# Redesigning a nanobody against a RelE/ParE family toxin

The target is a type II toxin-antitoxin system RelE/ParE family toxin from Parabacteroides.

Target sequence: METLTVRWNNDASDKFIELAQWFETHMGEKAANKFIEGIMHSIELLTTNPQLGFVEPELSGRSKQYRAIIEHKRYKIIYFVENDAIHIADIWNCLQDNSNSKIK

Starting nanobody, numbered sequentially: QVQLVESGGGLVQAGDSLRLSCAASGLTNGYLFEGWFRQAPGREREFVASIFSSGTIRYGTDSVKGRFAISRDNAKNTMYLQMNSLKPEDTAVYYCAALIPASDGDADLYWGQGTQVTVSS

A model of the two together, with the target as the first chain:
């Protein structure tokens, strides 16, 4: 089975860095570490199972078919599959409002 | 293309030290995140340590903290994991990962192939 490459949208990579800091600040170092571990684990699963996530209903009608995978009921990884690659579009914190997402 | 190559693993006894290396080649735009992860048989991959482009360093578990030290030689684009006071529970395949900016503003995630660390009691 061929694994897919992973491309992160600039906003997604910025969010990853910001959320790692946000979890440390608001929930402690252990929470930040679990966030890093969970994101990388979920992405590893997507590289061999790109259809693992569900079609994200909040993003229906957008330019891409966005999918989501939920990690530990705390955040969603928003992604789409294109050109034999996993495109990480955003990371949503499930405990906050995502109406300000920059996804087109 | 960017490649990550781990080295420095091996068979050691409890109490010994090892230094793992992750050499990155093909970098043209620096890095956003580099980290070490490990996977023991039958277990999920576990976060060990990371360094962000800001210089921020994080360690995964309390059992690693104080025994392992992550560092980076920016001139060689090589990340290191110094592992001291090794225990049998540290036995795993150790992987490096890196999130590397591309020229178009996006970033790519790379993994190394892993290096085996085995600690006998």
């Amino acid at each position: 089975m061929e694994t897919l490459t992973v491309r992160w949208n600039n906003d997604a990579s910025d969010k990853f860095i910001e959320l790692a800091q946000w979890f440390e600040t608001h929930m402690g170092e252990k929470a930040a570490n679990k966030f890093i571990e969970g994101i990388m684990h979920s992405i590893e699963l997507l590289t061999t199972n790109p259809q693992l996530g569900f079609v994200e209903p909040e993003l229906s009608g957008r330019s891409k078919q966005y999918r989501a995978i939920i990690e530990h009921k705390r955040y969603k990884i928003i992604y789409f599959v294109e050109n034999d690659a996993i495109h990480i579009a955003d990371i949503w914190n499930c405990l906050q409002d995502n109406s300000n997402s920059k996804i087109k | 293309q960017v490649q990550l190559v781990e080295s420095g693993g091996g068979l050691v006894q409890a109490g010994d030290s090892l230094r793992l290396s992750c050499a990155a080649s093909g970098l043209t735009n620096g890095y956003l995140f580099e980290g070490w992860f490990r996977q023991a048989p039958g277990r999920e991959r576990e976060f060990v340590a990371s360094i962000f482009s800001s210089g921020t360093i994080r360690y995964g578990t309390d059992s690693v903290k104080g025994r392992f030290a992550i560092s980076r030689d920016n001139a060689k684009n090589t990340m290191y994991l110094q592992m001291n006071s090794l225990k049998p529970e540290d036995t795993a395949v150790y992987y490096c990962a890196a999130l590397i900016p591309a020229s178009d503003g996006d970033a790519d995630l790379y993994w190394g192939q892993g290096t085996q660390v085995t600690v006998s009691s």

All structures and outcomes here are computed predictions, not laboratory measurements.

## 1. L99→F and L109→F

Problem: Do L99→F and L109→F in CDR3 improve predicted binding?

Solution: No, they make it far worse. L99 rests against target W8, while L109 meets target V6 and M40. The mutant has no reliable modelled placement, perhaps because the rings need too much room.

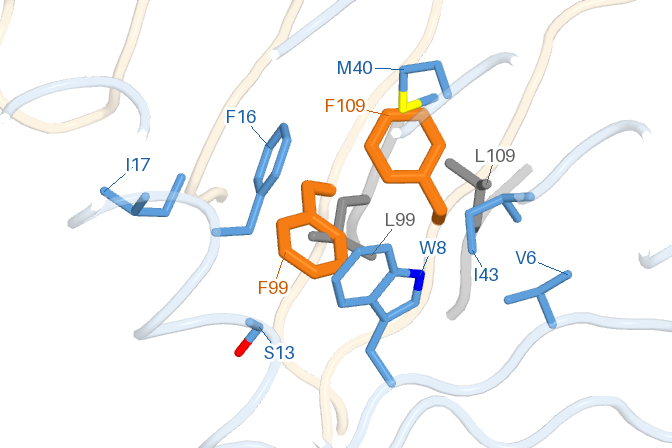
L99→F and L109→F near target V6, W8 and M40, with old side chains gray, new ones orange and target residues blue. Each close-up shows one of several predicted models, with close polar atoms joined by dashes; some don't hold up in repeat predictions, and the text doesn't count them.

## 2. L32→T

Problem: After L32→T in CDR1, how well is the nanobody expected to bind?

Solution: About as well as before. Leucine only grazes target S13 and I17, and the smaller threonine settles against I17 without evident benefit.

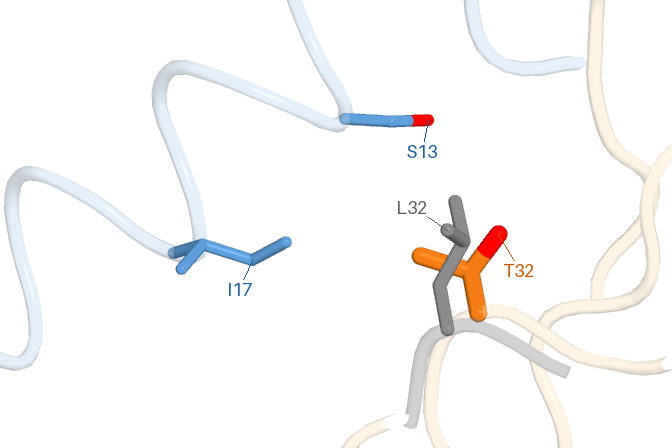
L32→T beside target S13 and I17.

## 3. L99→Y

Problem: Good or bad for predicted binding: L99→Y?

Solution: Very bad. Leucine's contact with target W8 gives way to an uncertain docking. This lone replacement suggests that a large aromatic side chain fits poorly here.

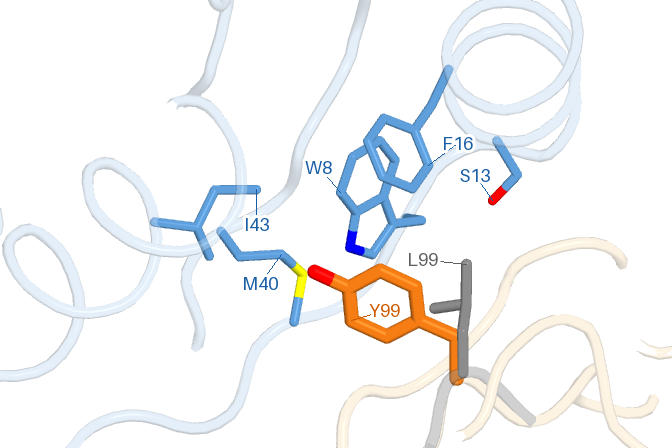
L99→Y near target W8, F16 and M40.

## 4. L99→I and D108→E

Problem: Gain, loss or no change from L99→I and D108→E in CDR3?

Solution: A predicted gain, making this mutant the running best. I99 keeps target W8 and adds F16 and M40, a hydrophobic patch that plausibly suits its branched shape. E108 preserves the salt bridge to target R7. Binder D106 loses contacts with target R7 and N10, and neither replacement can take sole credit.

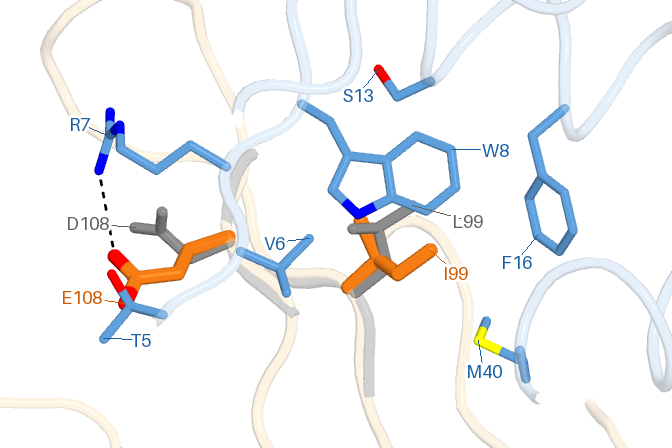
L99→I and D108→E with target R7, W8, F16 and M40.

## 5. D104→E

Problem: How should the CDR3 mutant D104→E rank against the running best?

Solution: Below it in predicted binding. Aspartate forms a salt bridge with target R7, but the longer glutamate finds no lasting partner. Binder D106 takes up R7 and leaves target W8, so a less favorable loop arrangement may be responsible.

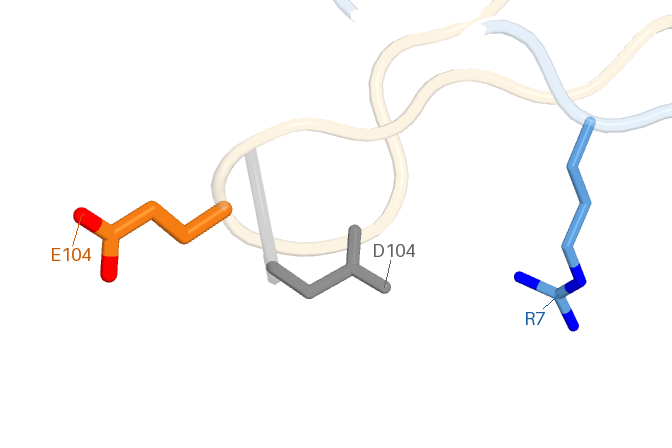
D104→E beside target R7.

## 6. I99→W and E108→L

Problem: Do I99→W and E108→L make a better binder?

Solution: No, a far worse one is predicted, with no dependable binding geometry. Tryptophan may crowd the patch around target W8 and F16, and leucine cannot replace glutamate's salt bridge to target R7.

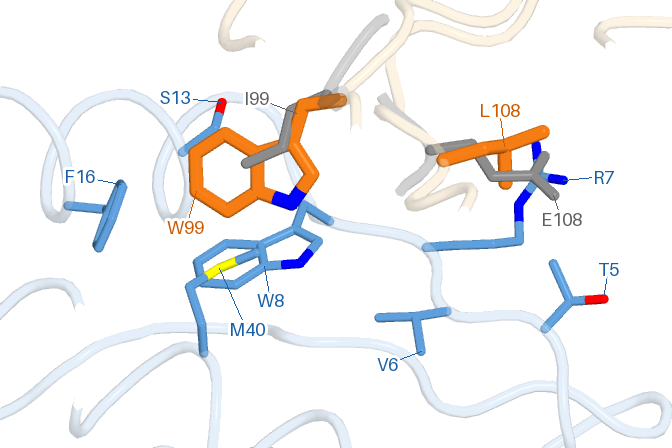
I99→W and E108→L near target R7, W8 and F16.

## 7. F33→L and D104→G

Problem: After F33→L in CDR1 and D104→G in CDR3, how well should the nanobody bind?

Solution: Probably far less well, and its placement becomes uncertain. The mutant gives up both a ring lying against target F16, I36 and M40 and a charge paired with target R7. Either could matter.

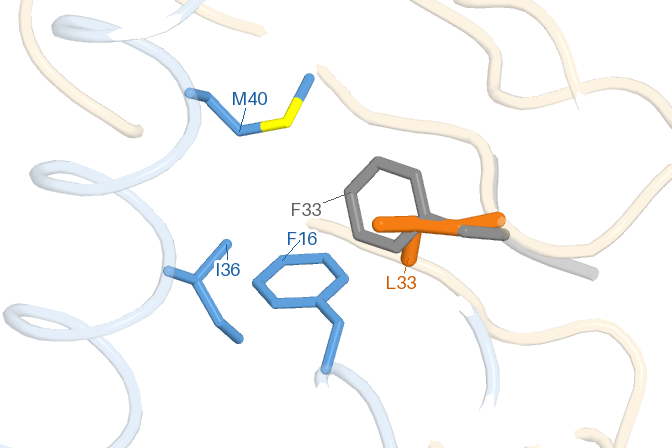
F33→L near target F16, I36 and M40.

## 8. L109→T

Problem: Good or bad for predicted binding: L109→T?

Solution: Good, and it joins the running best. Threonine keeps the backbone hydrogen bond and packing with target V6, trades M40 for I43, and adds a hydrogen bond to W8. A small side chain offering both a methyl and a hydroxyl seems to suit this spot beside the target's strand.

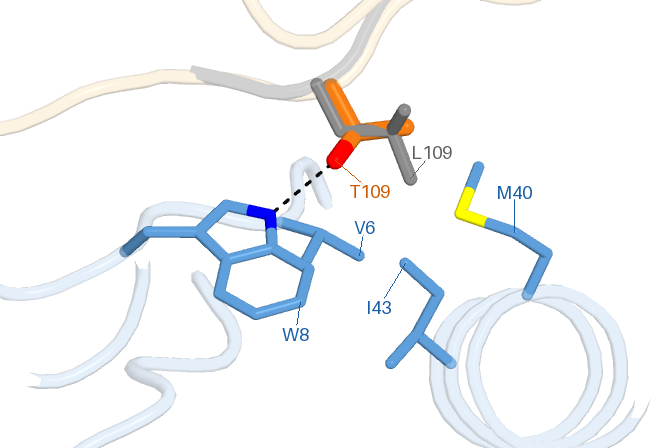
L109→T among target V6, W8, M40 and I43.

## 9. S50→F and T109→E

Problem: Gain, loss or no change from S50→F in CDR2 and T109→E?

Solution: A large predicted loss. Serine only brushes target I36, whereas F50 reaches F16, I36 and M40. However, binder F33 loses target I36 and binder I99 loses target F16, suggesting that the ring displaces its neighbors. E109 keeps its hydrogen bonds but leaves target I43 and brings charge into hydrophobic surroundings.

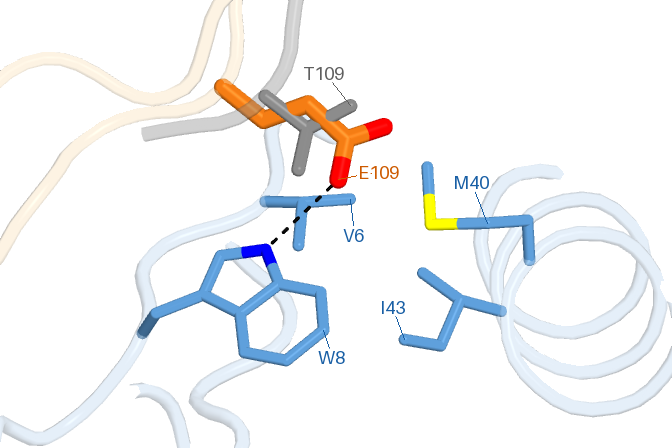
T109→E among target V6, W8 and I43.

## 10. S50→R and T109→W

Problem: Where should S50→R with T109→W rank against the running best?

Solution: Far below it in predicted binding, with no trustworthy complex. Arginine puts a long, charged chain near target I36, and tryptophan replaces the compact threonine bonded to target W8. Crowding at either site is plausible.

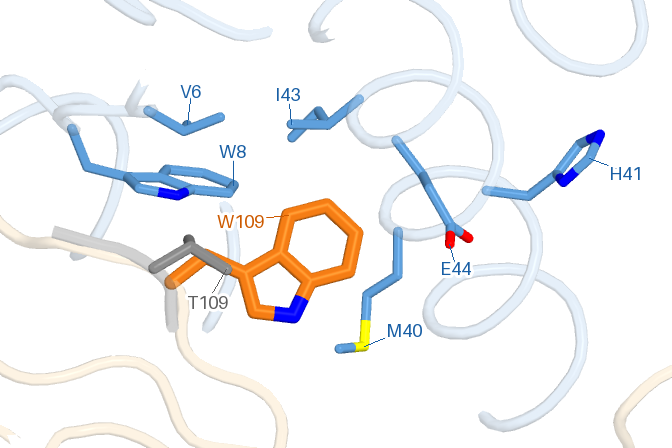
T109→W near target V6, W8 and I43.

## 11. I99→D

Problem: Does I99→D improve predicted binding?

Solution: No, it makes it far worse, leaving the docking unresolved. Isoleucine nestles against target W8 and F16, where burying a carboxylate would probably be costly.

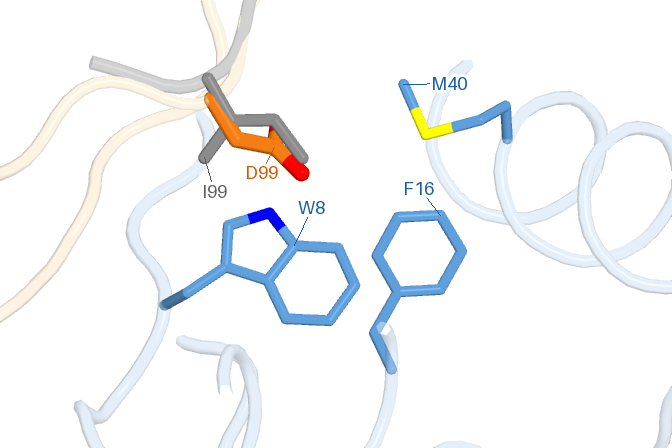
I99→D near target W8 and F16.

## 12. N29→S and D106→E

Problem: After N29→S in CDR1 and D106→E in CDR3, how well should the nanobody bind?

Solution: Probably about as well as before. Binder position 29 makes no persistent contact either way. E106 keeps target W8 and adds N9 and a salt bridge to R7, but binder E108 stops packing against R7, possibly offsetting this.

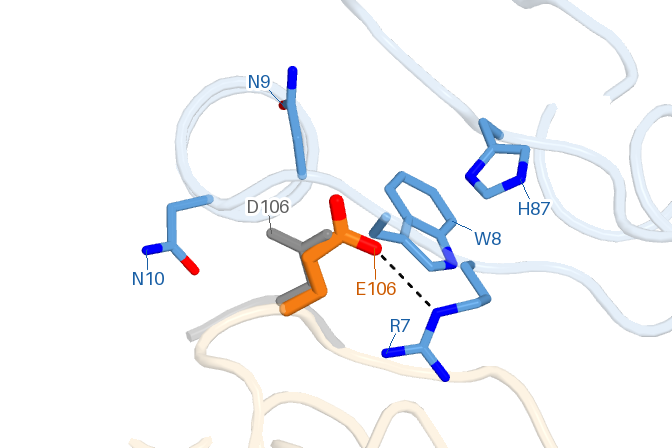
D106→E beside target R7, W8 and N9.

## 13. R58→K

Problem: Good or bad for predicted binding: R58→K in CDR2?

Solution: Neither. Lysine drops the hydrogen bond to target Q21 and touches I36, while retaining the salt bridge to E24. The positive charge may be what counts.

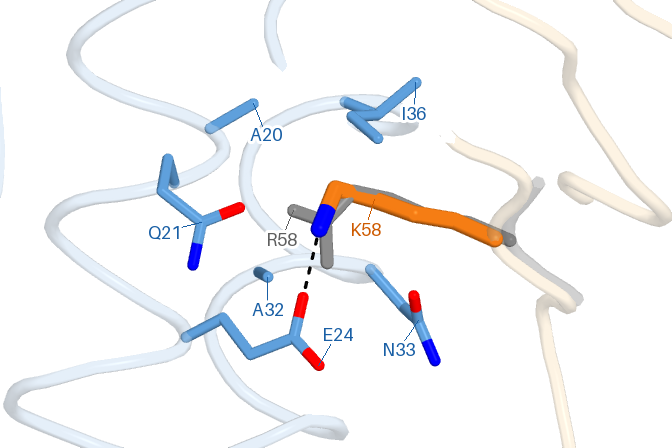
R58→K near target Q21, E24 and I36.

## 14. F33→L and A107→I

Problem: Gain, loss or no change from F33→L with A107→I in CDR3?

Solution: A large predicted loss, with no credible placement. A107 pairs its backbone with target W8, which a bulkier side chain might disturb. Both mutants lacking F33's ring against target F16, I36 and M40 fare badly, though neither isolates it.

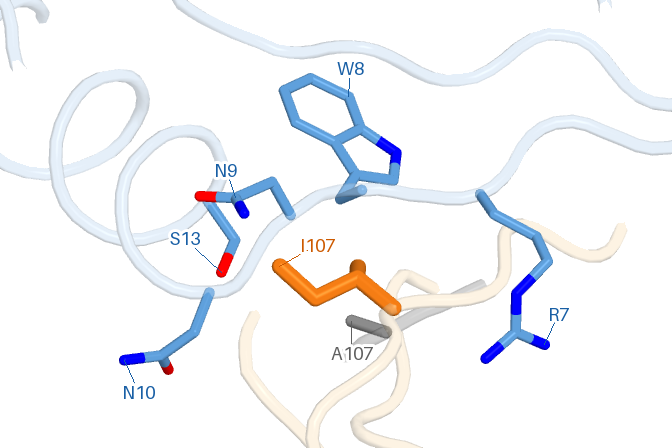
A107→I near target R7, W8 and N9, with the mutant laid onto the earlier design's pose.

## 15. F52→V and Y59→T

Problem: How should F52→V with Y59→T, both in CDR2, rank against the running best?

Solution: Above it in predicted binding, so both carry forward. V52 keeps target I17 but releases F16 and I36. T59 retains the backbone hydrogen bond to target N33, and binder R58 shifts its packing from target E24 to A20. These contacts do not readily explain the gain.

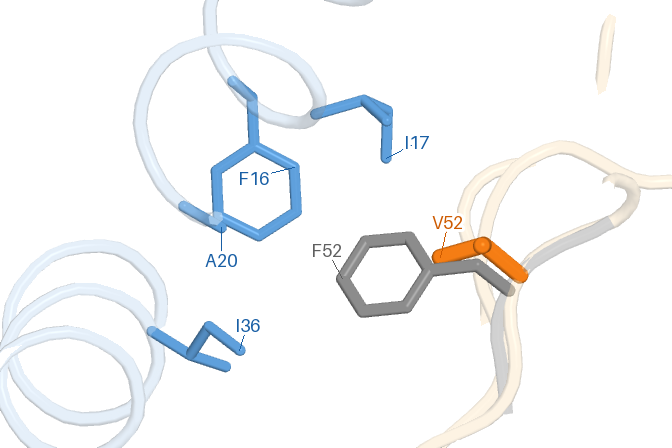
F52→V near target F16, I17 and I36.

## 16. D106→M

Problem: Does D106→M improve predicted binding?

Solution: No, it is about the same. Methionine extends the contact from target W8 to R7 and N9, so this position apparently does not need a charge.

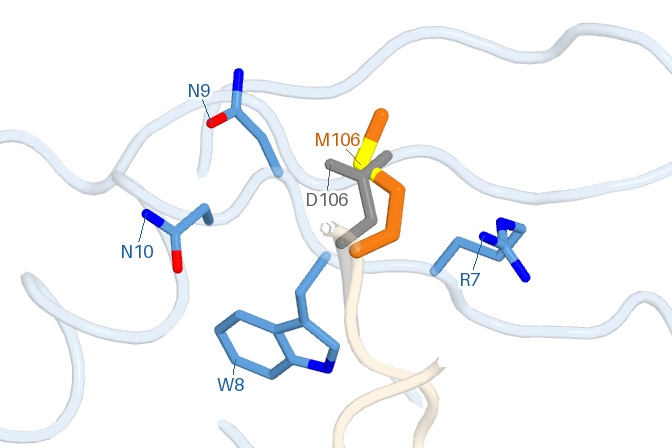
D106→M beside target R7, W8 and N9.

## 17. T59→V and T109→I

Problem: After T59→V and T109→I, how well should the nanobody bind?

Solution: Probably far less well. V59 keeps the backbone bond to target N33. I109 trades target I43 for M40 and loses the hydrogen bonds to V6 and W8, making it the likelier, though unproven, cause.

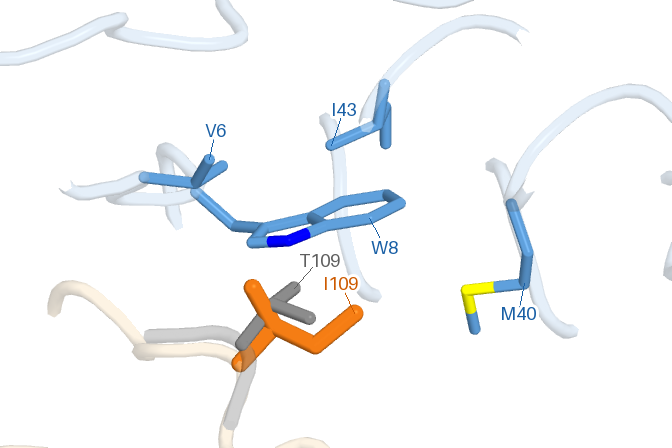
T109→I among target V6, W8, M40 and I43.

## 18. G105→R and D106→F

Problem: Good or bad for predicted binding: G105→R and D106→F in CDR3?

Solution: Neither. Glycine only skims target N10, whereas both new residues hydrogen-bond to it through their backbones. F106 moves from target W8 to R7, and binder D104 loses its salt bridge to R7. The loop seems able to swap one set of contacts for another.

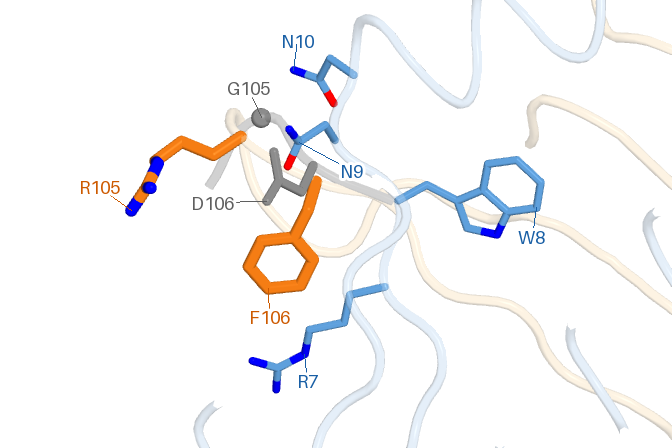
G105→R and D106→F near target R7, W8 and N10.

## 19. L32→F and I99→Y

Problem: Gain, loss or no change from L32→F and I99→Y?

Solution: A large predicted loss, and the complex cannot be modelled reliably. L32 sits lightly against target S13 and I17, while I99 meets W8 and F16. Tyrosine at 99 is already damaging alone in mutant 3, so it is the main suspect.

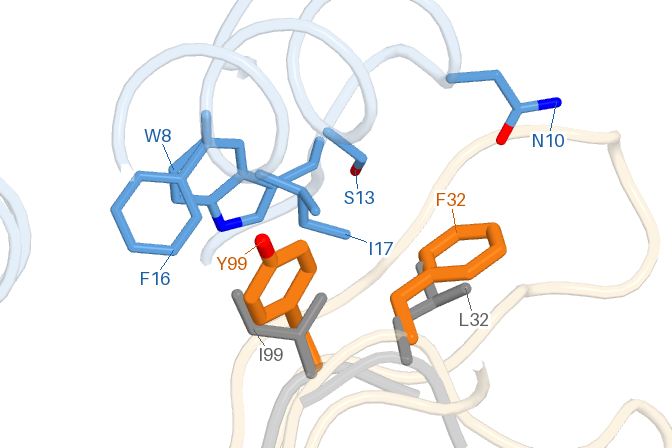
L32→F and I99→Y near target W8, S13, F16 and I17.

## What this target wants

The best design is mutant 15, carrying F52→V, Y59→T, L99→I, D108→E and L109→T. It is predicted to bind far better than the start, with a confidently modelled interface.

Final sequence: QVQLVESGGGLVQAGDSLRLSCAASGLTNGYLFEGWFRQAPGREREFVASIVSSGTIRTGTDSVKGRFAISRDNAKNTMYLQMNSLKPEDTAVYYCAAIIPASDGDAETYWGQGTQVTVSS

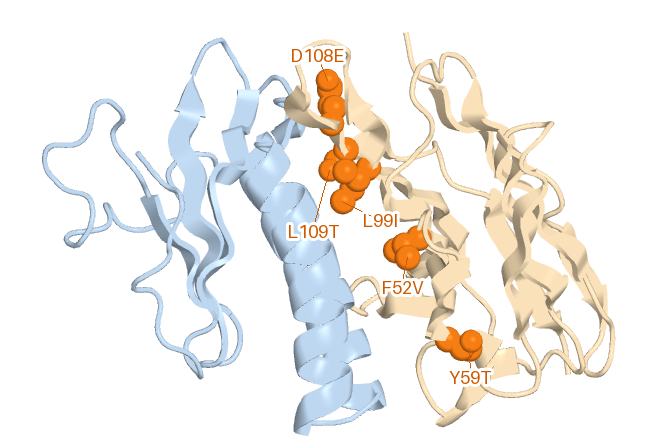
The final complex, with the target pale blue, the binder pale orange and side chains that differ from the start as orange spheres.

The predictions favor a CDR3 that pairs with the target's strand, through backbone bonds from binder 107 to target W8 and from binder 109 to target V6. Threonine does best at 109, where it also hydrogen-bonds to W8. Position 99 prefers a medium aliphatic side chain against target W8 and F16. Acidic D104 and E108 meet target R7, with aspartate preferred at 104, while 106 is tolerant.

Along the target's helices, binder F33, F37 and F47 cover target F16, I36 and M40, though only F33 is varied. The predictions are compatible with either arginine or lysine at binder 58, facing target E24, and favor V52 and T59 as a pair.

They argue against aromatic rings or aspartate at binder 99. From paired replacements only, they also caution against shrinking F33, enlarging S50, or putting bulk or charge at 109.